Biochemist: A tryptophan sits just ahead of the active-site cysteines of thioredoxin, our target, and we have a nanobody modelled against it.

The target is: MSKVVHYAGEDFQTETLVQNGVTLVDFFATWCGPCQMLGPVLDELSNSADYKIVKVDVDQANELAVQFGVRSVPTMVIFKDGQPVETLVGFMTQDEIDKKVQAYK

The starting nanobody, numbered sequentially rather than by an antibody scheme, is: DVQLVESGGGLVHPGGSLRLSCAASGRTISTIVMGWFRQAPGKDREFVAAIGPRRGFPYYADSVQGRFTISRDNDKNSVYLQMNSLKPEDTAVYYCAAQTKSEDFSYPGNIDYWGRGTQVTVSS

Predicted structure:
Amino acid sequence: MSKVVHYAGEDFQTETLVQNGVTLVDFFATWCGPCQMLGPVLDELSNSADYKIVKVDVDQANELAVQFGVRSVPTMVIFKDGQPVETLVGFMTQDEIDKKVQAYK
Amino acid sequence: DVQLVESGGGLVHPGGSLRLSCAASGRTISTIVMGWFRQAPGKDREFVAAIGPRRGFPYYADSVQGRFTISRDNDKNSVYLQMNSLKPEDTAVYYCAAQTKSEDFSYPGNIDYWGRGTQVTVSS
Repeated sequence: MSKVVHYAGEDFQTETLVQNGVTLVDFFATWCGPCQMLGPVLDELSNSADYKIVKVDVDQANELAVQFGVRSVPTMVIFKDGQPVETLVGFMTQDEIDKKVQAYK
Repeated sequence: DVQLVESGGGLVHPGGSLRLSCAASGRTISTIVMGWFRQAPGKDREFVAAIGPRRGFPYYADSVQGRFTISRDNDKNSVYLQMNSLKPEDTAVYYCAAQTKSEDFSYPGNIDYWGRGTQVTVSS
């Protein structure tokens, strides 16, 4: 079962989103083909990952996407201890994503 | 009941630029996904770019990423495609497209409204 957390409009600073440790946040849109391809990749990664994965729909949370400099979809942002540390633009494979995220653990 | 009219096509040399416009009527487009497809002779219509509702987040086909910029002006009920660094392979009829449901925009079967197209020719 996927362990991906879906942002629902709460305060992004809640304990469950980008608190201590490493969190991968995926900014996506439902009409975006590569975003749809990335979804299953993140679902599978979430089952083996030792970090949290959060998805944010840019059409539902536009201000949050703007706050973190997201200009296109899909875009993933790696957070460490509540701070954005790297931005990954476009589709990536499970191994590519994990390699990038593990660098911050 | 949505009508899309493209303009701005033409003949341009490789490396040149063109800006396409798509004026929409019959409906306010601020709340729907808009975009562009193109069709070269003898080929299927292919996705070029899309932009989300309201402020609009863009998404581009790999072949145009970094060269084309899609934008929208909701006050003018219009969508634009700025095409830079044009190549002969960009030669095609370009179609404005609109989708009222948020489904994969890159699949032509998910498009609800099409413009009549504008010709872009990139040649020496």

Structural biologist: Every structure and binding effect here is computed, not measured. That tryptophan, Trp31, meets all three of the binder's CDR loops, and CDR2 also reaches the target's stretch from Val58 to Ser72.

Biochemist: How does Pro53 to Asp, in CDR2, alter the interaction?

Structural biologist: It is predicted to be greatly diminished, so Pro53 stays. The proline rests against the target's Asp59, whereas the variant has no reliable binding mode. Placing one negative charge beside another, and losing proline's rigidity, could both contribute.

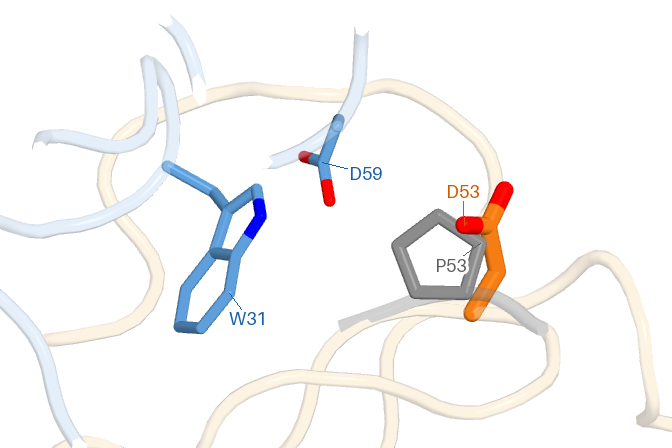
Binder Pro53 to Asp near target Trp31 and Asp59, with the old side chain gray, the new one orange and target residues blue. The close-ups each come from a single predicted structure, whose polar contacts are dashed; only those that persist from model to model count as bonds in the text.

Biochemist: Is Tyr59 to Val, in the same loop, stronger, weaker or no change?

Structural biologist: No real change is predicted, and Tyr59 stays. Valine touches the target's Trp31, Cys32 and Pro34 just as tyrosine does, though binder Pro58 loses contact with target Arg71. The aromatic ring seems dispensable.

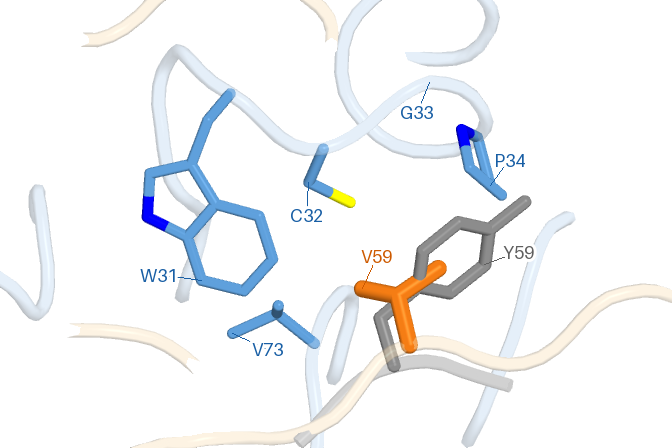
Binder Tyr59 to Val beside target Trp31, Cys32 and Pro34.

Biochemist: Does Gly52 to Ser, also in CDR2, leave binding intact?

Structural biologist: No, predicted binding is badly impaired, so we keep glycine. It only grazes the target's Trp31, yet the serine variant cannot be placed with confidence. There may be no room for a side chain, or the loop may need glycine's backbone freedom.

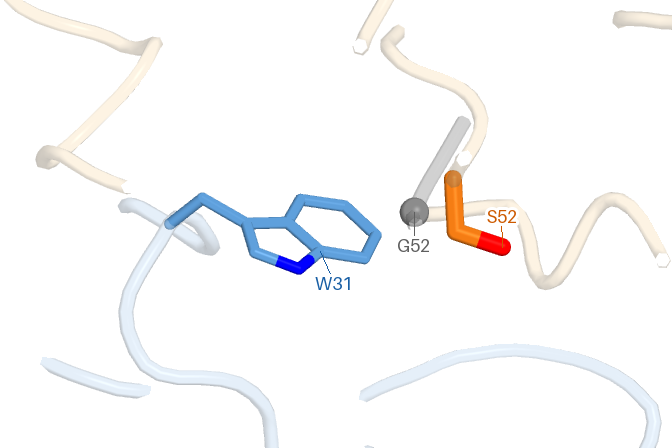
Binder Gly52 to Ser beside target Trp31.

Biochemist: What does Pro58 to Ile, further along CDR2, do to the interaction?

Structural biologist: It enhances it in the prediction, making this the best design so far. Proline lies against the target's Arg71 and Ser72. Isoleucine still touches Ser72 and forms backbone-to-backbone hydrogen bonds with Arg71 and Val73. Proline has no amide hydrogen to donate, so replacing it plausibly allows this pairing. In CDR3, binder Asp104 also gains a hydrogen bond to the backbone of target Gly33.

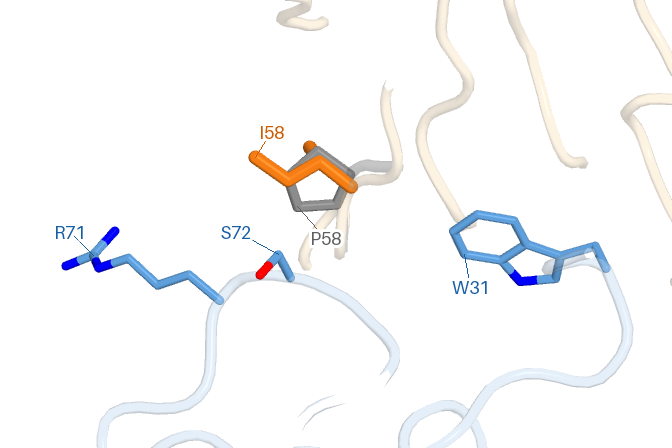
Binder Pro58 to Ile with target Trp31, Arg71 and Ser72.

Biochemist: On that background, where does CDR2's Arg55 to Val fall?

Structural biologist: It is a stronger predicted binder and becomes the best design so far. Both residues contact Asn62 and Val66 on a target helix, where a compact nonpolar group may sit more comfortably than a long, charged one. Binder Arg54 also gains a hydrogen bond to Asn62, while Asp104 loses its bond to Gly33, so the benefit could be partly indirect.

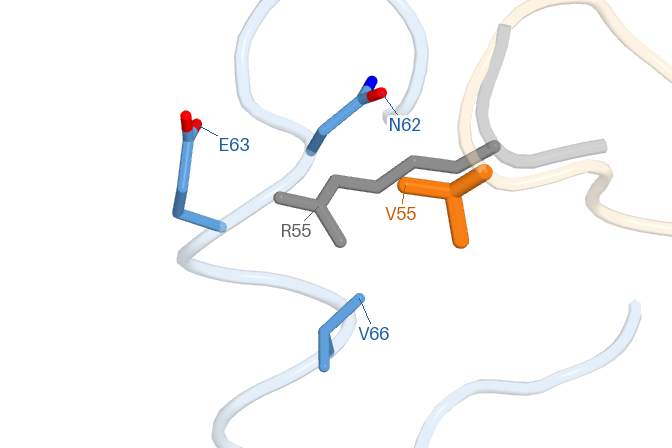
Binder Arg55 to Val with target Asn62, Glu63 and Val66.

Biochemist: Does binding hold up with Tyr59 to Leu?

Structural biologist: Yes, it is predicted to improve, and this is now the best design so far. Tyrosine at this stage touches the target's Cys32 and Pro34, and leucine adds Trp31. Its shape may suit that nonpolar patch. Valine reaches the same residues without a gain, albeit on an earlier background, so those contacts alone don't explain it.

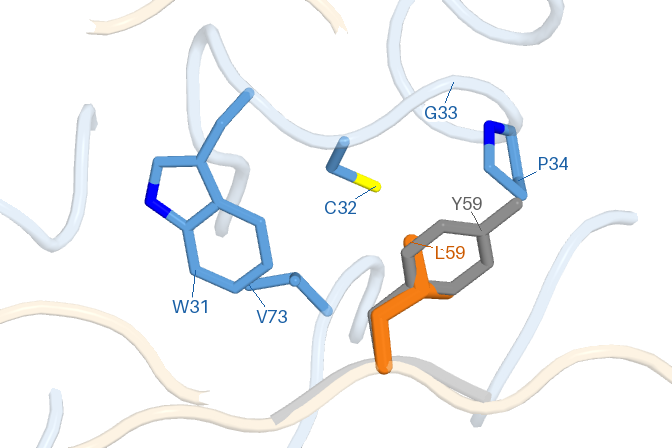
Binder Tyr59 to Leu beside target Trp31, Cys32 and Pro34.

Biochemist: How does Ile58 to Thr affect the interaction?

Structural biologist: The modelled interaction is diminished, so Ile58 stays. Both residues make the backbone bonds to the target's Arg71 and Val73, leaving the loss unexplained by contacts. Threonine branches like isoleucine but carries a hydroxyl, so perhaps this spot prefers a nonpolar side chain.

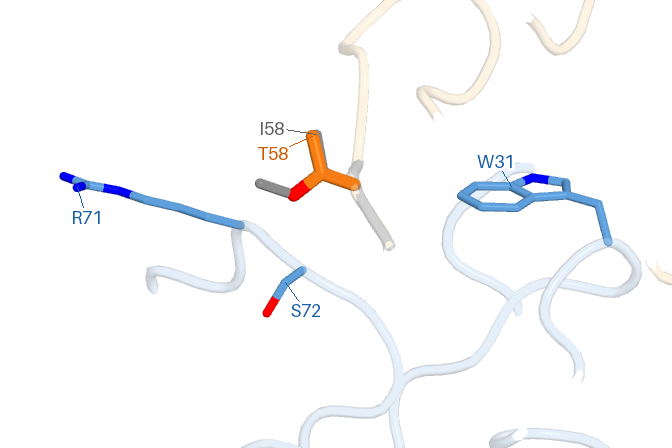
Binder Ile58 to Thr with target Trp31, Arg71 and Ser72.

Biochemist: Next door is Phe57 to Met. Stronger, weaker or unchanged?

Structural biologist: About unchanged in the prediction, and we keep Phe57. Both side chains nestle among the target's Val58, Ala65, Val70 and Arg71. Flexible, hydrophobic methionine can apparently stand in for the ring in this largely nonpolar pocket.

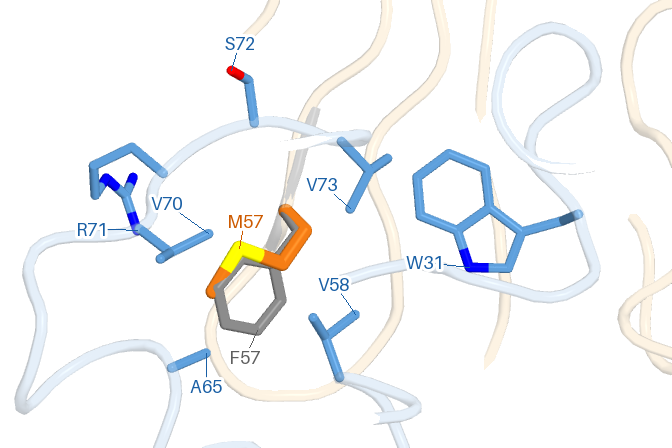
Binder Phe57 to Met among target Val58, Ala65, Val70 and Arg71.

Biochemist: Over in CDR3, does Ser102 to His preserve binding?

Structural biologist: Yes, predicted binding is essentially untouched, and serine stays. Either residue makes a backbone hydrogen bond to the target's Thr30, which needs no particular side chain.

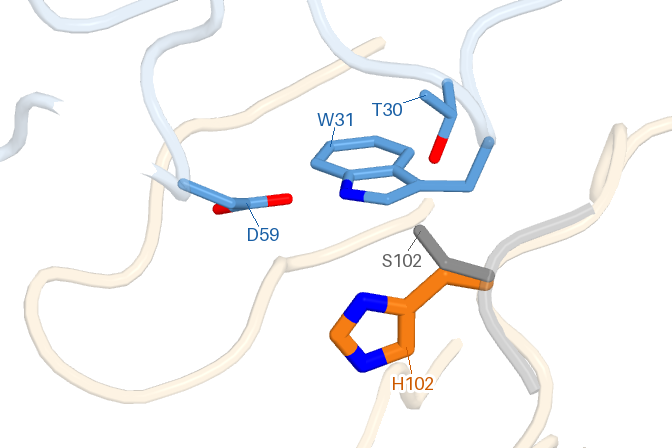
Binder Ser102 to His near target Thr30, Trp31 and Asp59.

Biochemist: And how does the mutation Ser102 to Leu alter things?

Structural biologist: It leaves the computed interaction much as it is, so it isn't adopted. The backbone bond to target Thr30 persists, and the hydrophobic side chain finds no new partner.

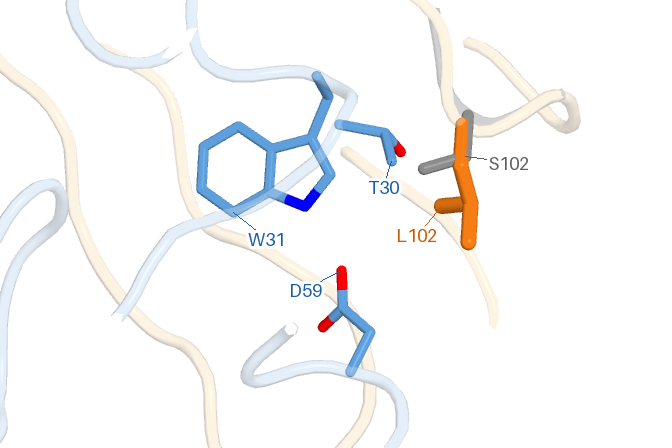
Binder Ser102 to Leu near target Thr30, Trp31 and Asp59.

Biochemist: How would you class Ser102 to Phe?

Structural biologist: As no appreciable predicted change, so Ser102 remains. Phenylalanine retains the same bond to target Thr30. With small, large, polar and nonpolar residues faring alike, this position probably contributes through its main chain.

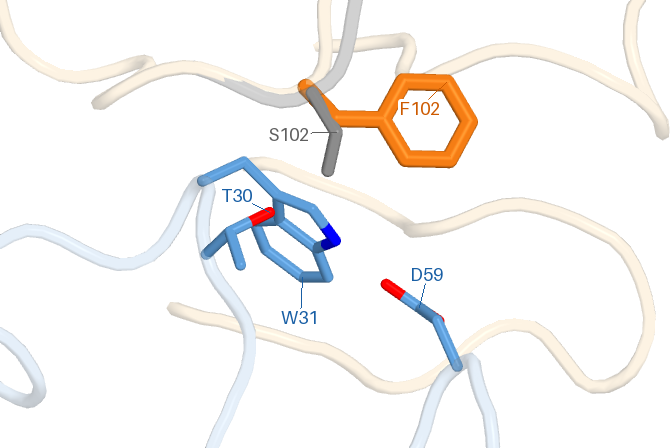
Binder Ser102 to Phe near target Thr30, Trp31 and Asp59.

Biochemist: Back in CDR2, does Phe57 to Trp leave binding intact?

Structural biologist: No, it is predicted to impair it severely, and Phe57 stays. Phenylalanine fits among the target's Val58, Ala65, Val70 and Arg71, but tryptophan yields no trustworthy complex. Its double ring is probably too bulky for the pocket.

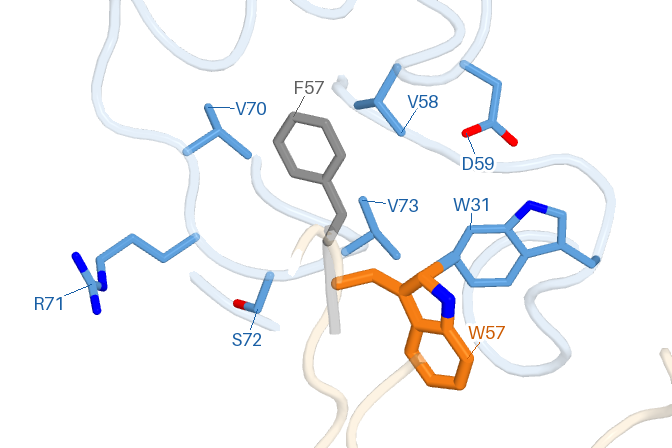
Binder Phe57 to Trp with target Val58, Val70 and Arg71.

Biochemist: What is the effect of Ile58 to Val?

Structural biologist: The predicted interaction is about the same, and we keep isoleucine. Valine preserves the backbone pairing with the target's Arg71 and Val73 and adds contact with Ser72. Since valine is nearly threonine's shape, this supports the idea that polarity is threonine's drawback.

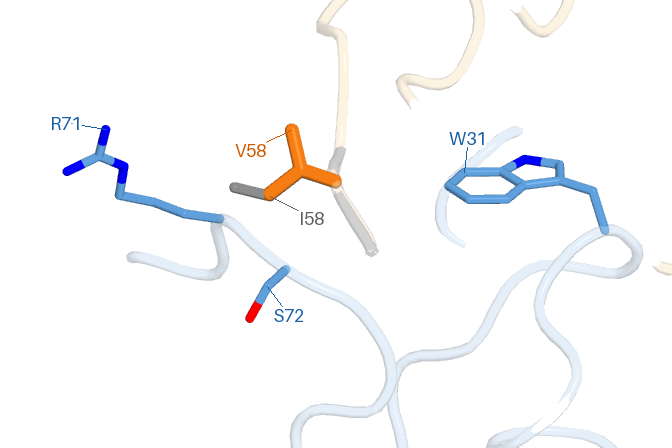
Binder Ile58 to Val with target Trp31, Arg71 and Ser72.

Biochemist: Is Gly52 to Phe stronger, weaker or neither?

Structural biologist: Far weaker by prediction, so Gly52 stays. Glycine's light touch on target Trp31 gives way to a complex too uncertain to interpret. As with serine, crowding or a distorted loop is a plausible cause.

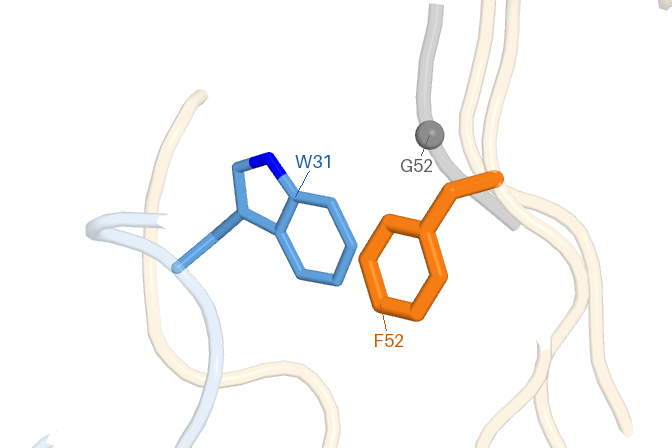
Binder Gly52 to Phe beside target Trp31.

Biochemist: Does binding tolerate Gly56 to Arg, in the same loop?

Structural biologist: No, it suffers greatly in the prediction, and glycine is retained. Gly56 just brushes the target's Arg71, and the variant has no dependable placement. Repulsion between arginines, added bulk or a strained turn might be responsible; this mutation can't separate them.

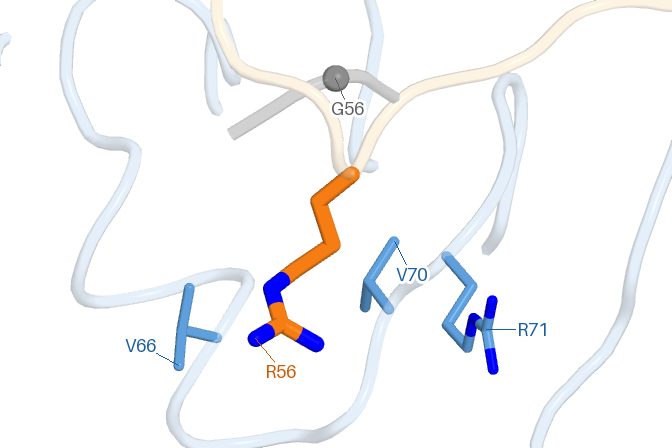
Binder Gly56 to Arg near target Val66, Val70 and Arg71.

Biochemist: How does Phe57 to Ala change the interaction?

Structural biologist: It is predicted to be roughly unaltered, and Phe57 stays. Phenylalanine's packing against the target's Val58, Ala65, Val70 and Arg71 gives way to glancing contacts with Trp31, Val58, Arg71 and Val73. The contacts don't explain why that costs so little, but overfilling this pocket seems riskier than underfilling it.

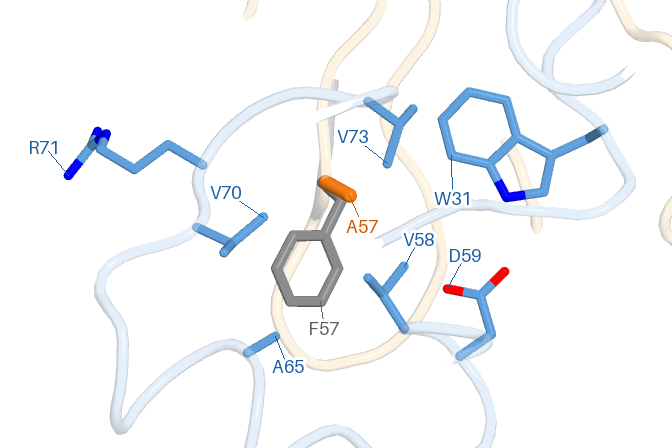
Binder Phe57 to Ala with target Trp31, Val58, Ala65, Val70, Arg71 and Val73.

Biochemist: Which design is best overall?

Structural biologist: The one combining Arg55 to Val, Pro58 to Ile and Tyr59 to Leu. It is predicted to bind far better than the start, with a confidently modelled interface.

Its sequence is: DVQLVESGGGLVHPGGSLRLSCAASGRTISTIVMGWFRQAPGKDREFVAAIGPRVGFILYADSVQGRFTISRDNDKNSVYLQMNSLKPEDTAVYYCAAQTKSEDFSYPGNIDYWGRGTQVTVSS

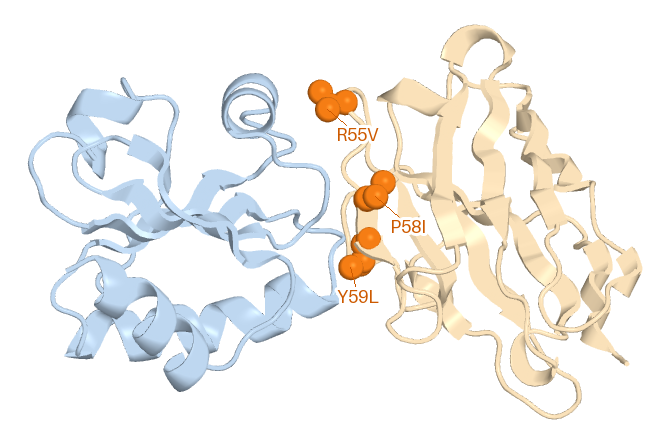
The whole final complex, with the target pale blue, the binder pale orange and the side chains that differ from the start as orange spheres.

Biochemist: So what does this target want from a binder?

Structural biologist: The predictions favor nonpolar cover around the target's Trp31, supplied by binder Val33, Ala50 and Leu59, with the leucine extending to Cys32 and Pro34. They favor isoleucine or valine at binder position 58, whose backbone pairs with target Arg71 and Val73, and valine at 55 against the Asn62 and Val66 helix.

Binder Arg54 hydrogen-bonds to target Asn62 and the backbone of Asp59, while Ser102 and Phe105 use their backbones to hold Thr30 and Trp31. Position 102 accepts varied side chains, and 57 accepts phenylalanine, methionine or alanine.

In the binder, the predictions favor keeping Gly52, Pro53 and Gly56, and avoiding side chains at 52, aspartate at 53, arginine at 56, tryptophan at 57, and proline or threonine at 58.